The target is an archaeal transcription factor E from the TACK group, or possibly one domain of it: MSTDEDLYLKIAGSVGGDDAIGVVSKLIQLKSATDEEIASHSGLRLPSVRRVLYRLLELNLVRYEERRDEATQKVSFLWSPTVDQVEGYINNLRKIILNKLLSKLEFVKAHEMYRCSMNSAHGSRQSPVSLSWLTFEEAVELFFKCPVCGAPLEPVNTQDFAKRLEEKIKRIREEMASSSK

The starting design is a 92-residue minibinder: RRFSLEGFLIFPFGENSEAFLDYFEEELDEEEAESEDSDEVRQVLSDLRAIFRRLAEIDPDDSPDKREAIREEREELQDELLFLLIEFDFLD

Structure prediction before any mutation:
């Protein structure tokens, strides 16, 4: 289990690799910085930092404001991480996943589920059975025979799966509650 | 219990998400991942990688319906991944 800061770093890495992790980790440490300050502290070359910053900006993972140096009148961009938007982004993803878990839980509680008795590989996406278990009604339409190999369809014991869904639902709700203020 | 829910939550809509898939494959490899369950997860990750490559290759001038159909396919694979990880007890 990771902190929200850990998740922010993982999101940056998924978008822009190690360079993005380097940029974002220094932005978090510095709270705000110019591209030159980020390059200096991260050891990354300035053009690489700039490419990463604009990519992250496109995804709302950073923001900037203009800063005028009073001594030189030079204008530069002061970059900062969008911590509040990242937290909202993560909570929106939690809500989406929570709704999927709740829907799946309701579905497996309301239906008797079936699968091919011969080969779990018939759960591959190469067949109509491959992506999901079948309901009783679907199994009846197939005469309780796997449409890939003809083996009997057998009941699935969904108790452990439903228990794991409930555990994940509880955890996500707790995470959403701790993040809402 | 090799994957965190937080790791799955970072599944972005980004166009170049191969680094994210590399992260999942590395997490899958940390324990002796020679089971048929791990192979099924690897197959879904491989299919997602192909989807991300297809999305990166789509001409911006192509029909919006074509792009949306591929995004729907991606979403179905992401859901399949989620429920496989739960079914196999890989998700923390």
């Amino acid at each position: 289990m990771s902190t929200d800061e850990d998740l922010y770093l993982k999101i940056a890495g998924s978008v822009g690799g190690d360079d993005a992790i380097g940029v974002v980790s220094k932005l978090i440490q510095l709270k705000s910085a110019t591209d030159e300050e980020i390059a200096s502290h991260s050891g990354l070359r300035l053009p690489s930092v700039r490419r990463v910053l604009y990519r992250l900006l496109e995804l709302n993972l950073v923001r900037y404001e203009e800063r005028r140096d009073e001594a030189t009148q030079k204008v530069s961009f002061l970059w900062s991480p969008t911590v509040d938007q990242v937290e909202g982004y993560i909570n929106n993803l939690r809500k989406i996943i929570l709704n999927k878990l709740l829907s799946k839980l309701e579905f497996v509680k309301a239906h008797e589920m079936y699968r091919c008795s011969m080969n779990s590989a018939h759960g591959s996406r190469q067949s109509p059975v491959s992506l999901s278990w079948l309901t009783f009604e679907e199994a009846v339409e197939l005469f309780f025979k796997c449409p890939v190999c003809g083996a009997p369809l057998e009941p699935v014991n969904t108790q452990d799966f439903a228990k794991r869904l409930e555990e994940k639902i509880k955890r996500i709700r707790e995470e959403m509650a701790s993040s809402s203020k | 219990r090799r994957f965190s829910l937080e790791g799955f939550l970072i599944f972005p809509f980004g166009e170049n998400s191969e680094a994210f898939l590399d992260y999942f494959e590395e997490e899958l490899d940390e324990e002796e991942a020679e089971s048929e369950d791990s192979d099924e997860v690897r197959q879904v990750l491989s299919d997602l990688r192909a989807i991300f490559r297809r999305l990166a290759e789509i001409d911006p001038d192509d029909s919006p319906d074509k792009r949306e159909a591929i995004r729907e396919e991606r979403e179905e694979l992401q859901d399949e991944l989620l429920f496989l990880l739960i079914e196999f007890d890989f998700l923390d």

The binder's first helix lies against a hydrophobic patch formed by target Ile11, Leu93, Ile97 and Ile172. Its fourth helix and tail meet target Trp133, Phe161 and Leu165, amid lysines and arginines. Every structure and binding effect here comes from a computer model's assessment, with nothing measured. Mutations are always in the binder, and each variant is built on and compared with the best design so far.

What happens with methionine in place of Phe13 and serine in place of Asp92? The modelled interface deteriorates. Met13 reaches target Tyr89 and Leu93, where phenylalanine had no steady partner, and Ser92 keeps the backbone hydrogen bond to target Arg171. Binder Pro12 loses target Ser14, but the contacts offer no clear explanation.

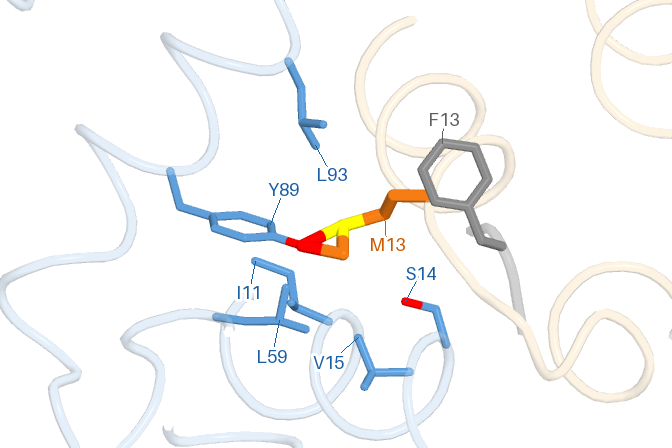
Methionine (orange) in place of Phe13 (gray, from the old binder laid onto the new pose), with target residues such as Tyr89 and Leu93 in blue. In every panel, a dashed line is a polar contact in that particular model; the description keeps to bonds found in a majority of the models.

How about isoleucine in place of Leu9 and asparagine in place of Ser17? This pair is predicted to be helpful and is carried forward. Ile9 keeps leucine's contacts with target Leu93, Arg94 and Ile97 and adds Ile172, while position 17 gives up a faint touch on target Ser14. The branched side chain may fit the patch better, though neither mutation is tested alone.

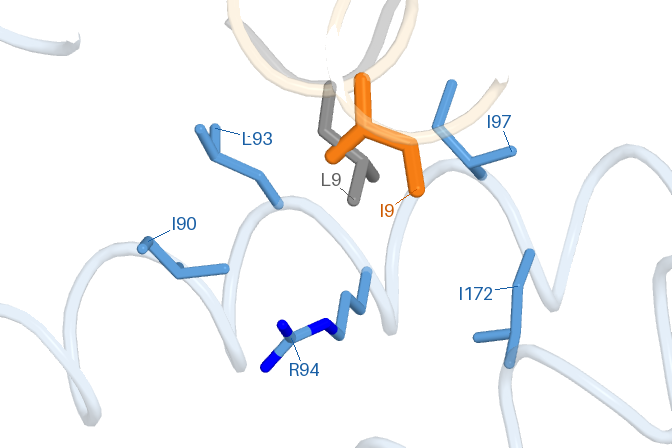
Isoleucine in place of Leu9, with target Leu93, Arg94, Ile97 and Ile172.

What comes of aspartate in place of Glu76 and glutamine in place of Asp92? They are predicted to be harmless but bring no gain, so neither is kept. Position 76 has no steady target contact either way. Position 92 still bonds to target Arg171 through its backbone, which needs no particular side chain.

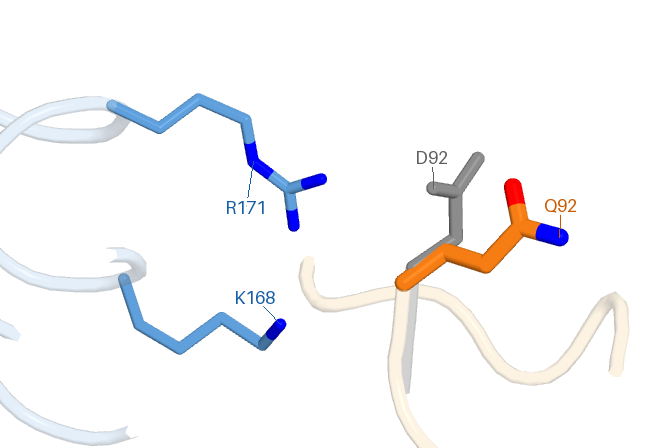
Glutamine in place of Asp92, with target Lys168 and Arg171.

What if the binder has glutamate in place of Asp37 and glutamine in place of Phe83? The modelled interface improves, and both stay. Position 37 makes no steady contact before or after. Phe83 lay against target Lys100, Leu101, Lys104, Leu131, Phe161 and Leu165, whereas Gln83 keeps Phe161 and hydrogen-bonds to Lys104. The binder shifts, bringing its Phe8 and Phe13 onto target Ile97. Shedding the ring may let the first helix settle.

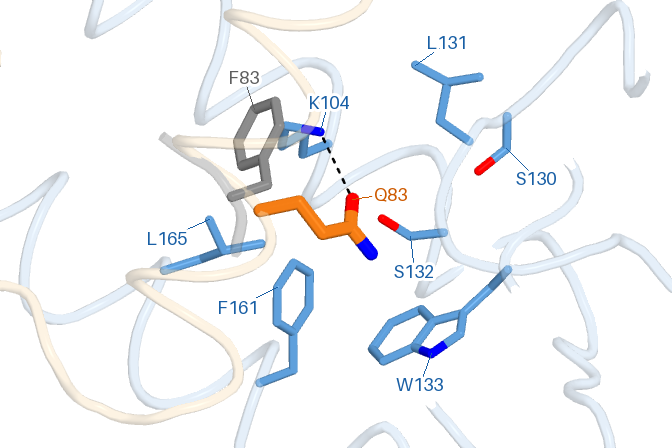
Glutamine in place of Phe83, with target Lys104, Leu131, Phe161 and Leu165.

And leucine in place of Gln83? It is predicted to be very harmful and is dropped. Leucine rests against target Lys104 but cannot hydrogen-bond to it, and the Phe161 contact disappears. Binder Phe8 also leaves target Ile97. This lone mutation suggests that the position benefits from a polar group that can also reach Phe161.

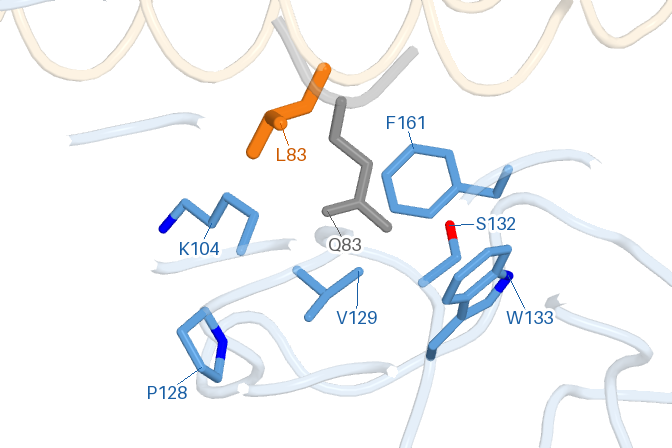
Leucine in place of Gln83, with target Lys104 and Phe161.

How does the design fare with glutamate in place of Asp79 and arginine in place of Glu87? The modelled interface deteriorates sharply. The longer Glu79 forms salt bridges with target Lys100 and Lys104, where aspartate only grazed the latter. Arg87 still lies against target Trp133 and Phe161 but forfeits the salt bridge to Arg115. Reversing a charge beside target arginines is the likelier culprit.

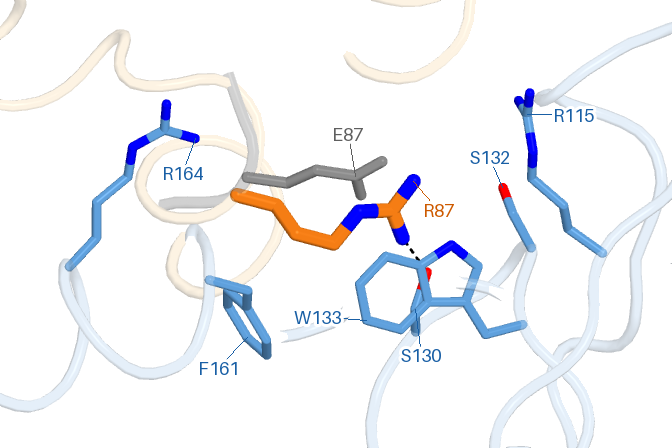
Arginine in place of Glu87, with target Arg115, Trp133, Phe161 and Arg164.

What does methionine in place of Leu5 do? The prediction is that it is harmful. The side chain keeps target Ile172 but trades Arg171 for Lys168. Compact leucine may sit better against this target helix than flexible methionine does.

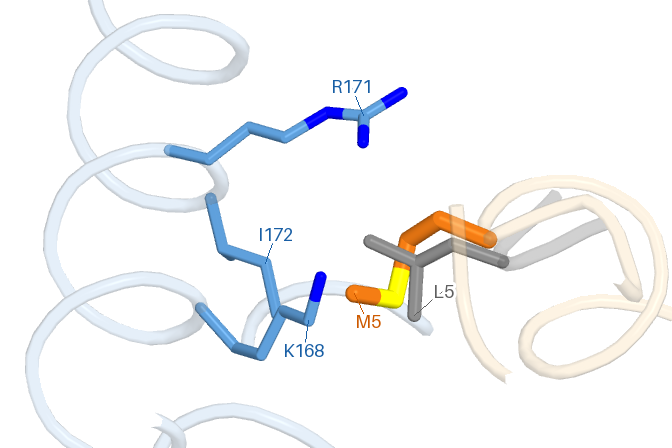
Methionine in place of Leu5, with target Lys168, Arg171 and Ile172.

What about glutamine in place of Glu80? The modelled interface holds steady, and glutamate stays. Both side chains only brush target Ser132, with glutamine also skimming Pro128, so the charge appears to matter little in this pose.

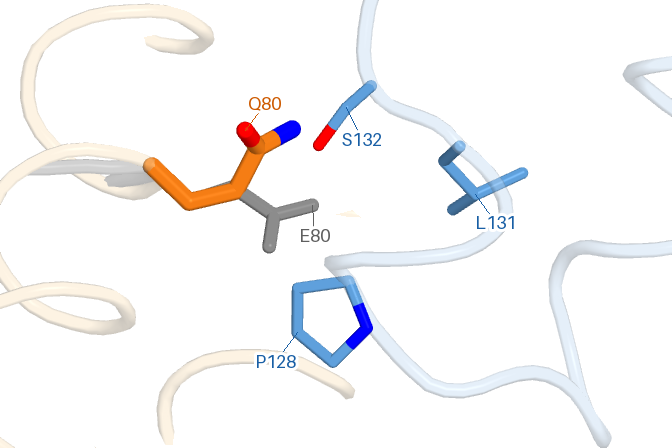
Glutamine in place of Glu80, with target Pro128 and Ser132.

What follows from glycine in place of Arg1 and threonine in place of Glu6? Together they are predicted to be harmful. Position 1 has no steady target contact in either form. Glu6 lay against target Leu7 and formed a salt bridge with Lys10, while the short, neutral threonine does neither and merely grazes Glu175, which may account for the decline.

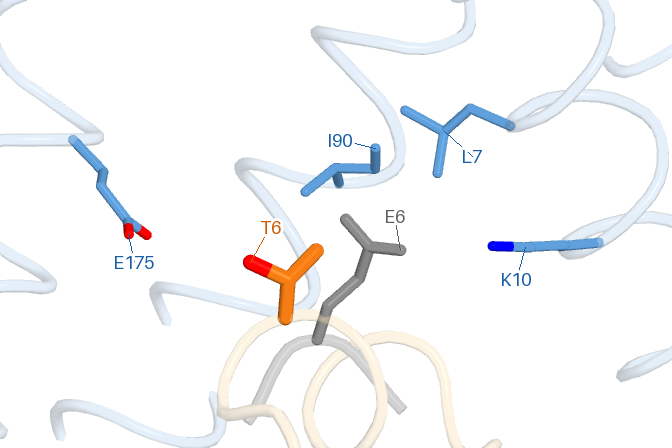
Threonine in place of Glu6, with target Leu7, Lys10 and Glu175.

How do leucine in place of Glu6 and valine in place of Ile9 work out? The modelled interface deteriorates badly. Leu6 keeps target Leu7 but loses the salt bridge. Valine, one carbon smaller than isoleucine, loses target Leu93, Arg94 and Ile97, and the binder shifts. Underfilling that patch is a plausible cause, though the two effects cannot be separated.

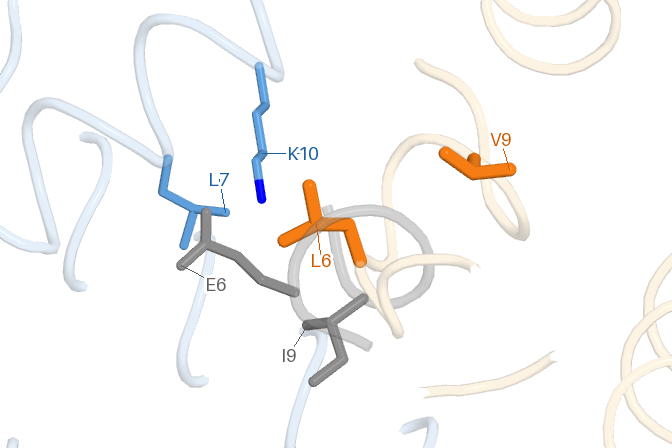
Valine in place of Ile9 and leucine in place of Glu6, with the old binder laid onto the new pose and target Leu7 and Lys10.

What is the effect of tyrosine in place of Pro12? It is predicted to be helpful, and this variant becomes the best design so far. Proline had no steady partner and tyrosine only skims target Ile97, so direct contact explains little. Removing a proline may relax the first helix. Elsewhere binder Leu82 gains target Ile97, while Glu6 loses its salt bridge.

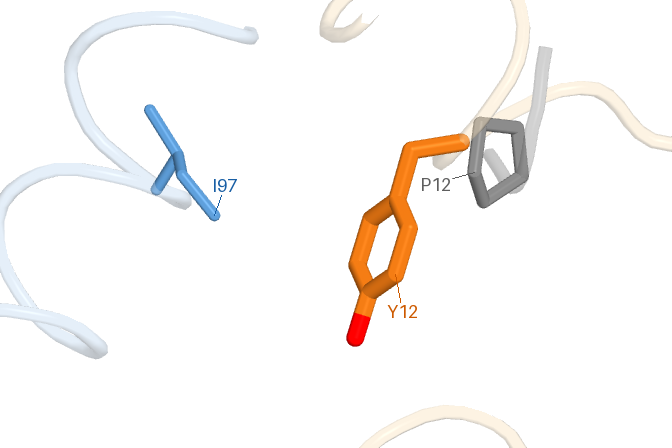
Tyrosine in place of Pro12, with target Ile97.

What happens with arginine in place of Glu6 and histidine in place of Asn16? The modelled interface deteriorates greatly. Arg6 leaves target Leu7 and pairs with the target's Glu87, but sits close to the like-charged Arg94. His16 keeps asparagine's backbone bond to target Ser14 and its contacts with Gly16 and Gly17, adding Val15. Charge repulsion may contribute.

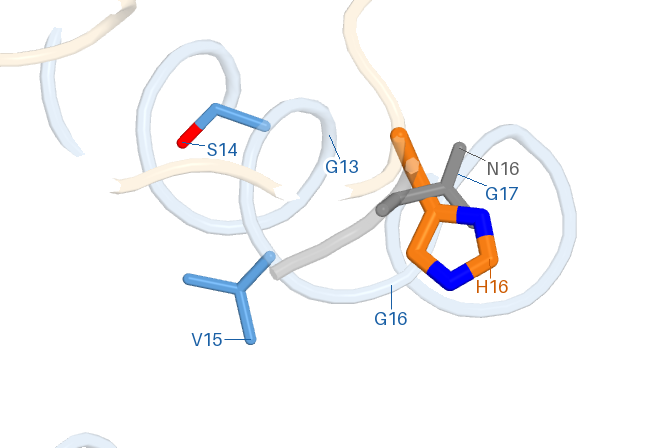
Histidine in place of Asn16, with target Ser14, Val15, Gly16 and Gly17.

How about tyrosine in place of Asn16 and leucine in place of Phe88? This combination is predicted to be very harmful. Tyr16 lies against target Val15, Gly16 and Gly17 but loses the backbone bond to Ser14, perhaps because the ring crowds this turn. Position 88 only grazes target Arg164 either way, yet binder Phe8 and Leu82 both leave target Ile97.

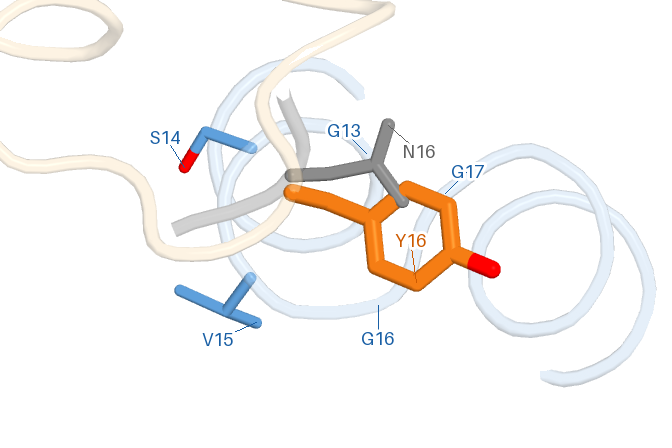
Tyrosine in place of Asn16, with target Ser14, Val15, Gly16 and Gly17.

And alanine in place of Glu6, with leucine in place of Phe88? The modelled interface deteriorates steeply. Alanine hardly reaches target Leu7, against which glutamate rested, and binder Phe8 again leaves target Ile97. Leu88 still only grazes target Arg164, but its presence in both declines hints that Phe88 might support the binder's own fold.

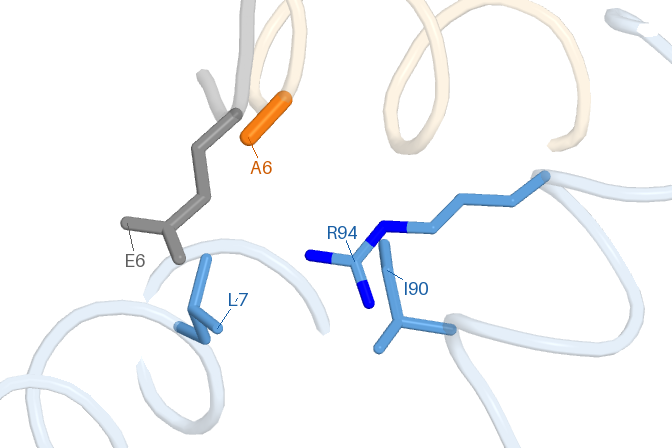
Alanine in place of Glu6, with target Leu7, Ile90 and Arg94.

What comes of histidine in place of Gln83 and methionine in place of Leu91? The pair is predicted to be harmless, without enough benefit to be kept. His83 retains target Phe161, adds Trp133, and hydrogen-bonds to Ser130 and the Val129 backbone, consistent with a polar preference here. Met91 keeps the backbone bond to target Lys168 and also leans against it.

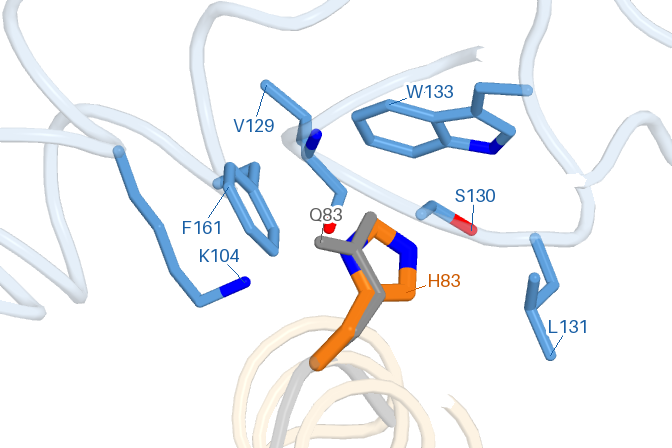
Histidine in place of Gln83, with target Val129, Ser130, Trp133 and Phe161.

What if the binder has tyrosine in place of Glu15 and glutamine in place of Glu40? The modelled interface deteriorates. Tyr15 rests on target Arg55 but loses glutamate's salt bridge to it, the backbone bond to Ser14 and the contact with Val15. Gln40 gives up a hydrogen bond to target Ser120. Either polar loss could be responsible.

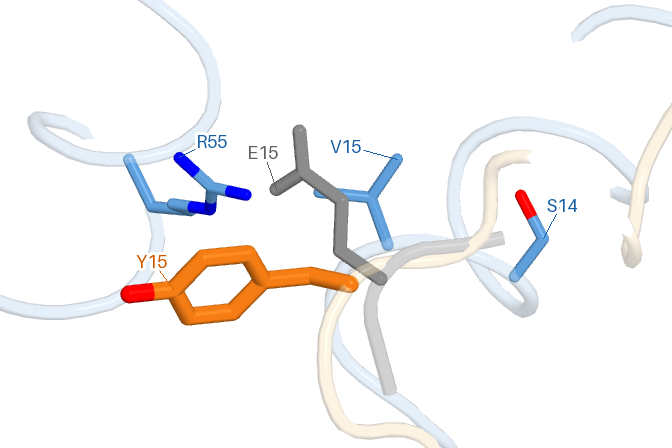
Tyrosine in place of Glu15, with target Ser14, Val15 and Arg55.

The best design overall carries Ile9, Tyr12, Asn17, Glu37 and Gln83, and its confidently modelled interface is predicted to be far better than the starting one: RRFSLEGFIIFYFGENNEAFLDYFEEELDEEEAESEESDEVRQVLSDLRAIFRRLAEIDPDDSPDKREAIREEREELQDELLQLLIEFDFLD

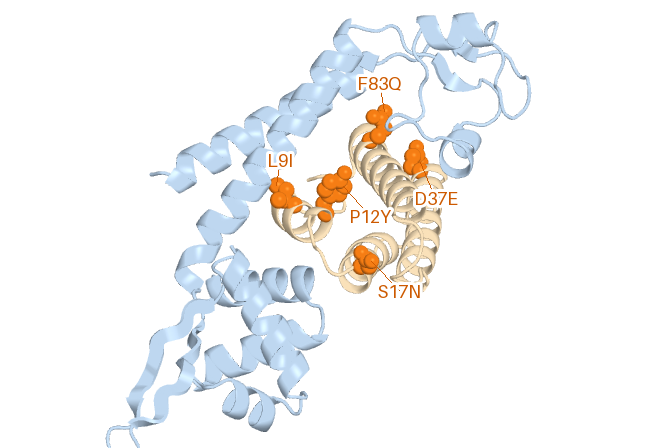
The whole final complex, with the target pale blue, the binder pale orange and side chains that differ from the start as orange spheres.

The predictions favor a hydrophobic first helix, with binder Phe8, Ile9 and Phe13 gathered on target Ile97, Ile10 against Ile11 and Ile90, and Leu5 beside Arg171. They prefer tyrosine to proline at binder position 12, and a polar side chain reaching target Phe161 at position 83, flanked by hydrophobic Leu82 and Ile86. Around these, acidic residues meet the target's positive charges: binder Glu15 with Arg55, Asp79 with Lys104, Glu87 with Arg115 and Asp89 with Arg164. The binder's tail bonds through its backbone and appears more tolerant.

The predictions argue against methionine at binder position 5 and leucine at 83. Less certainly, since these mutations come in pairs, they discourage replacing the binder's Glu6, Glu15 or Phe88, shrinking Ile9, putting a ring at 16 or placing a positive charge at 87.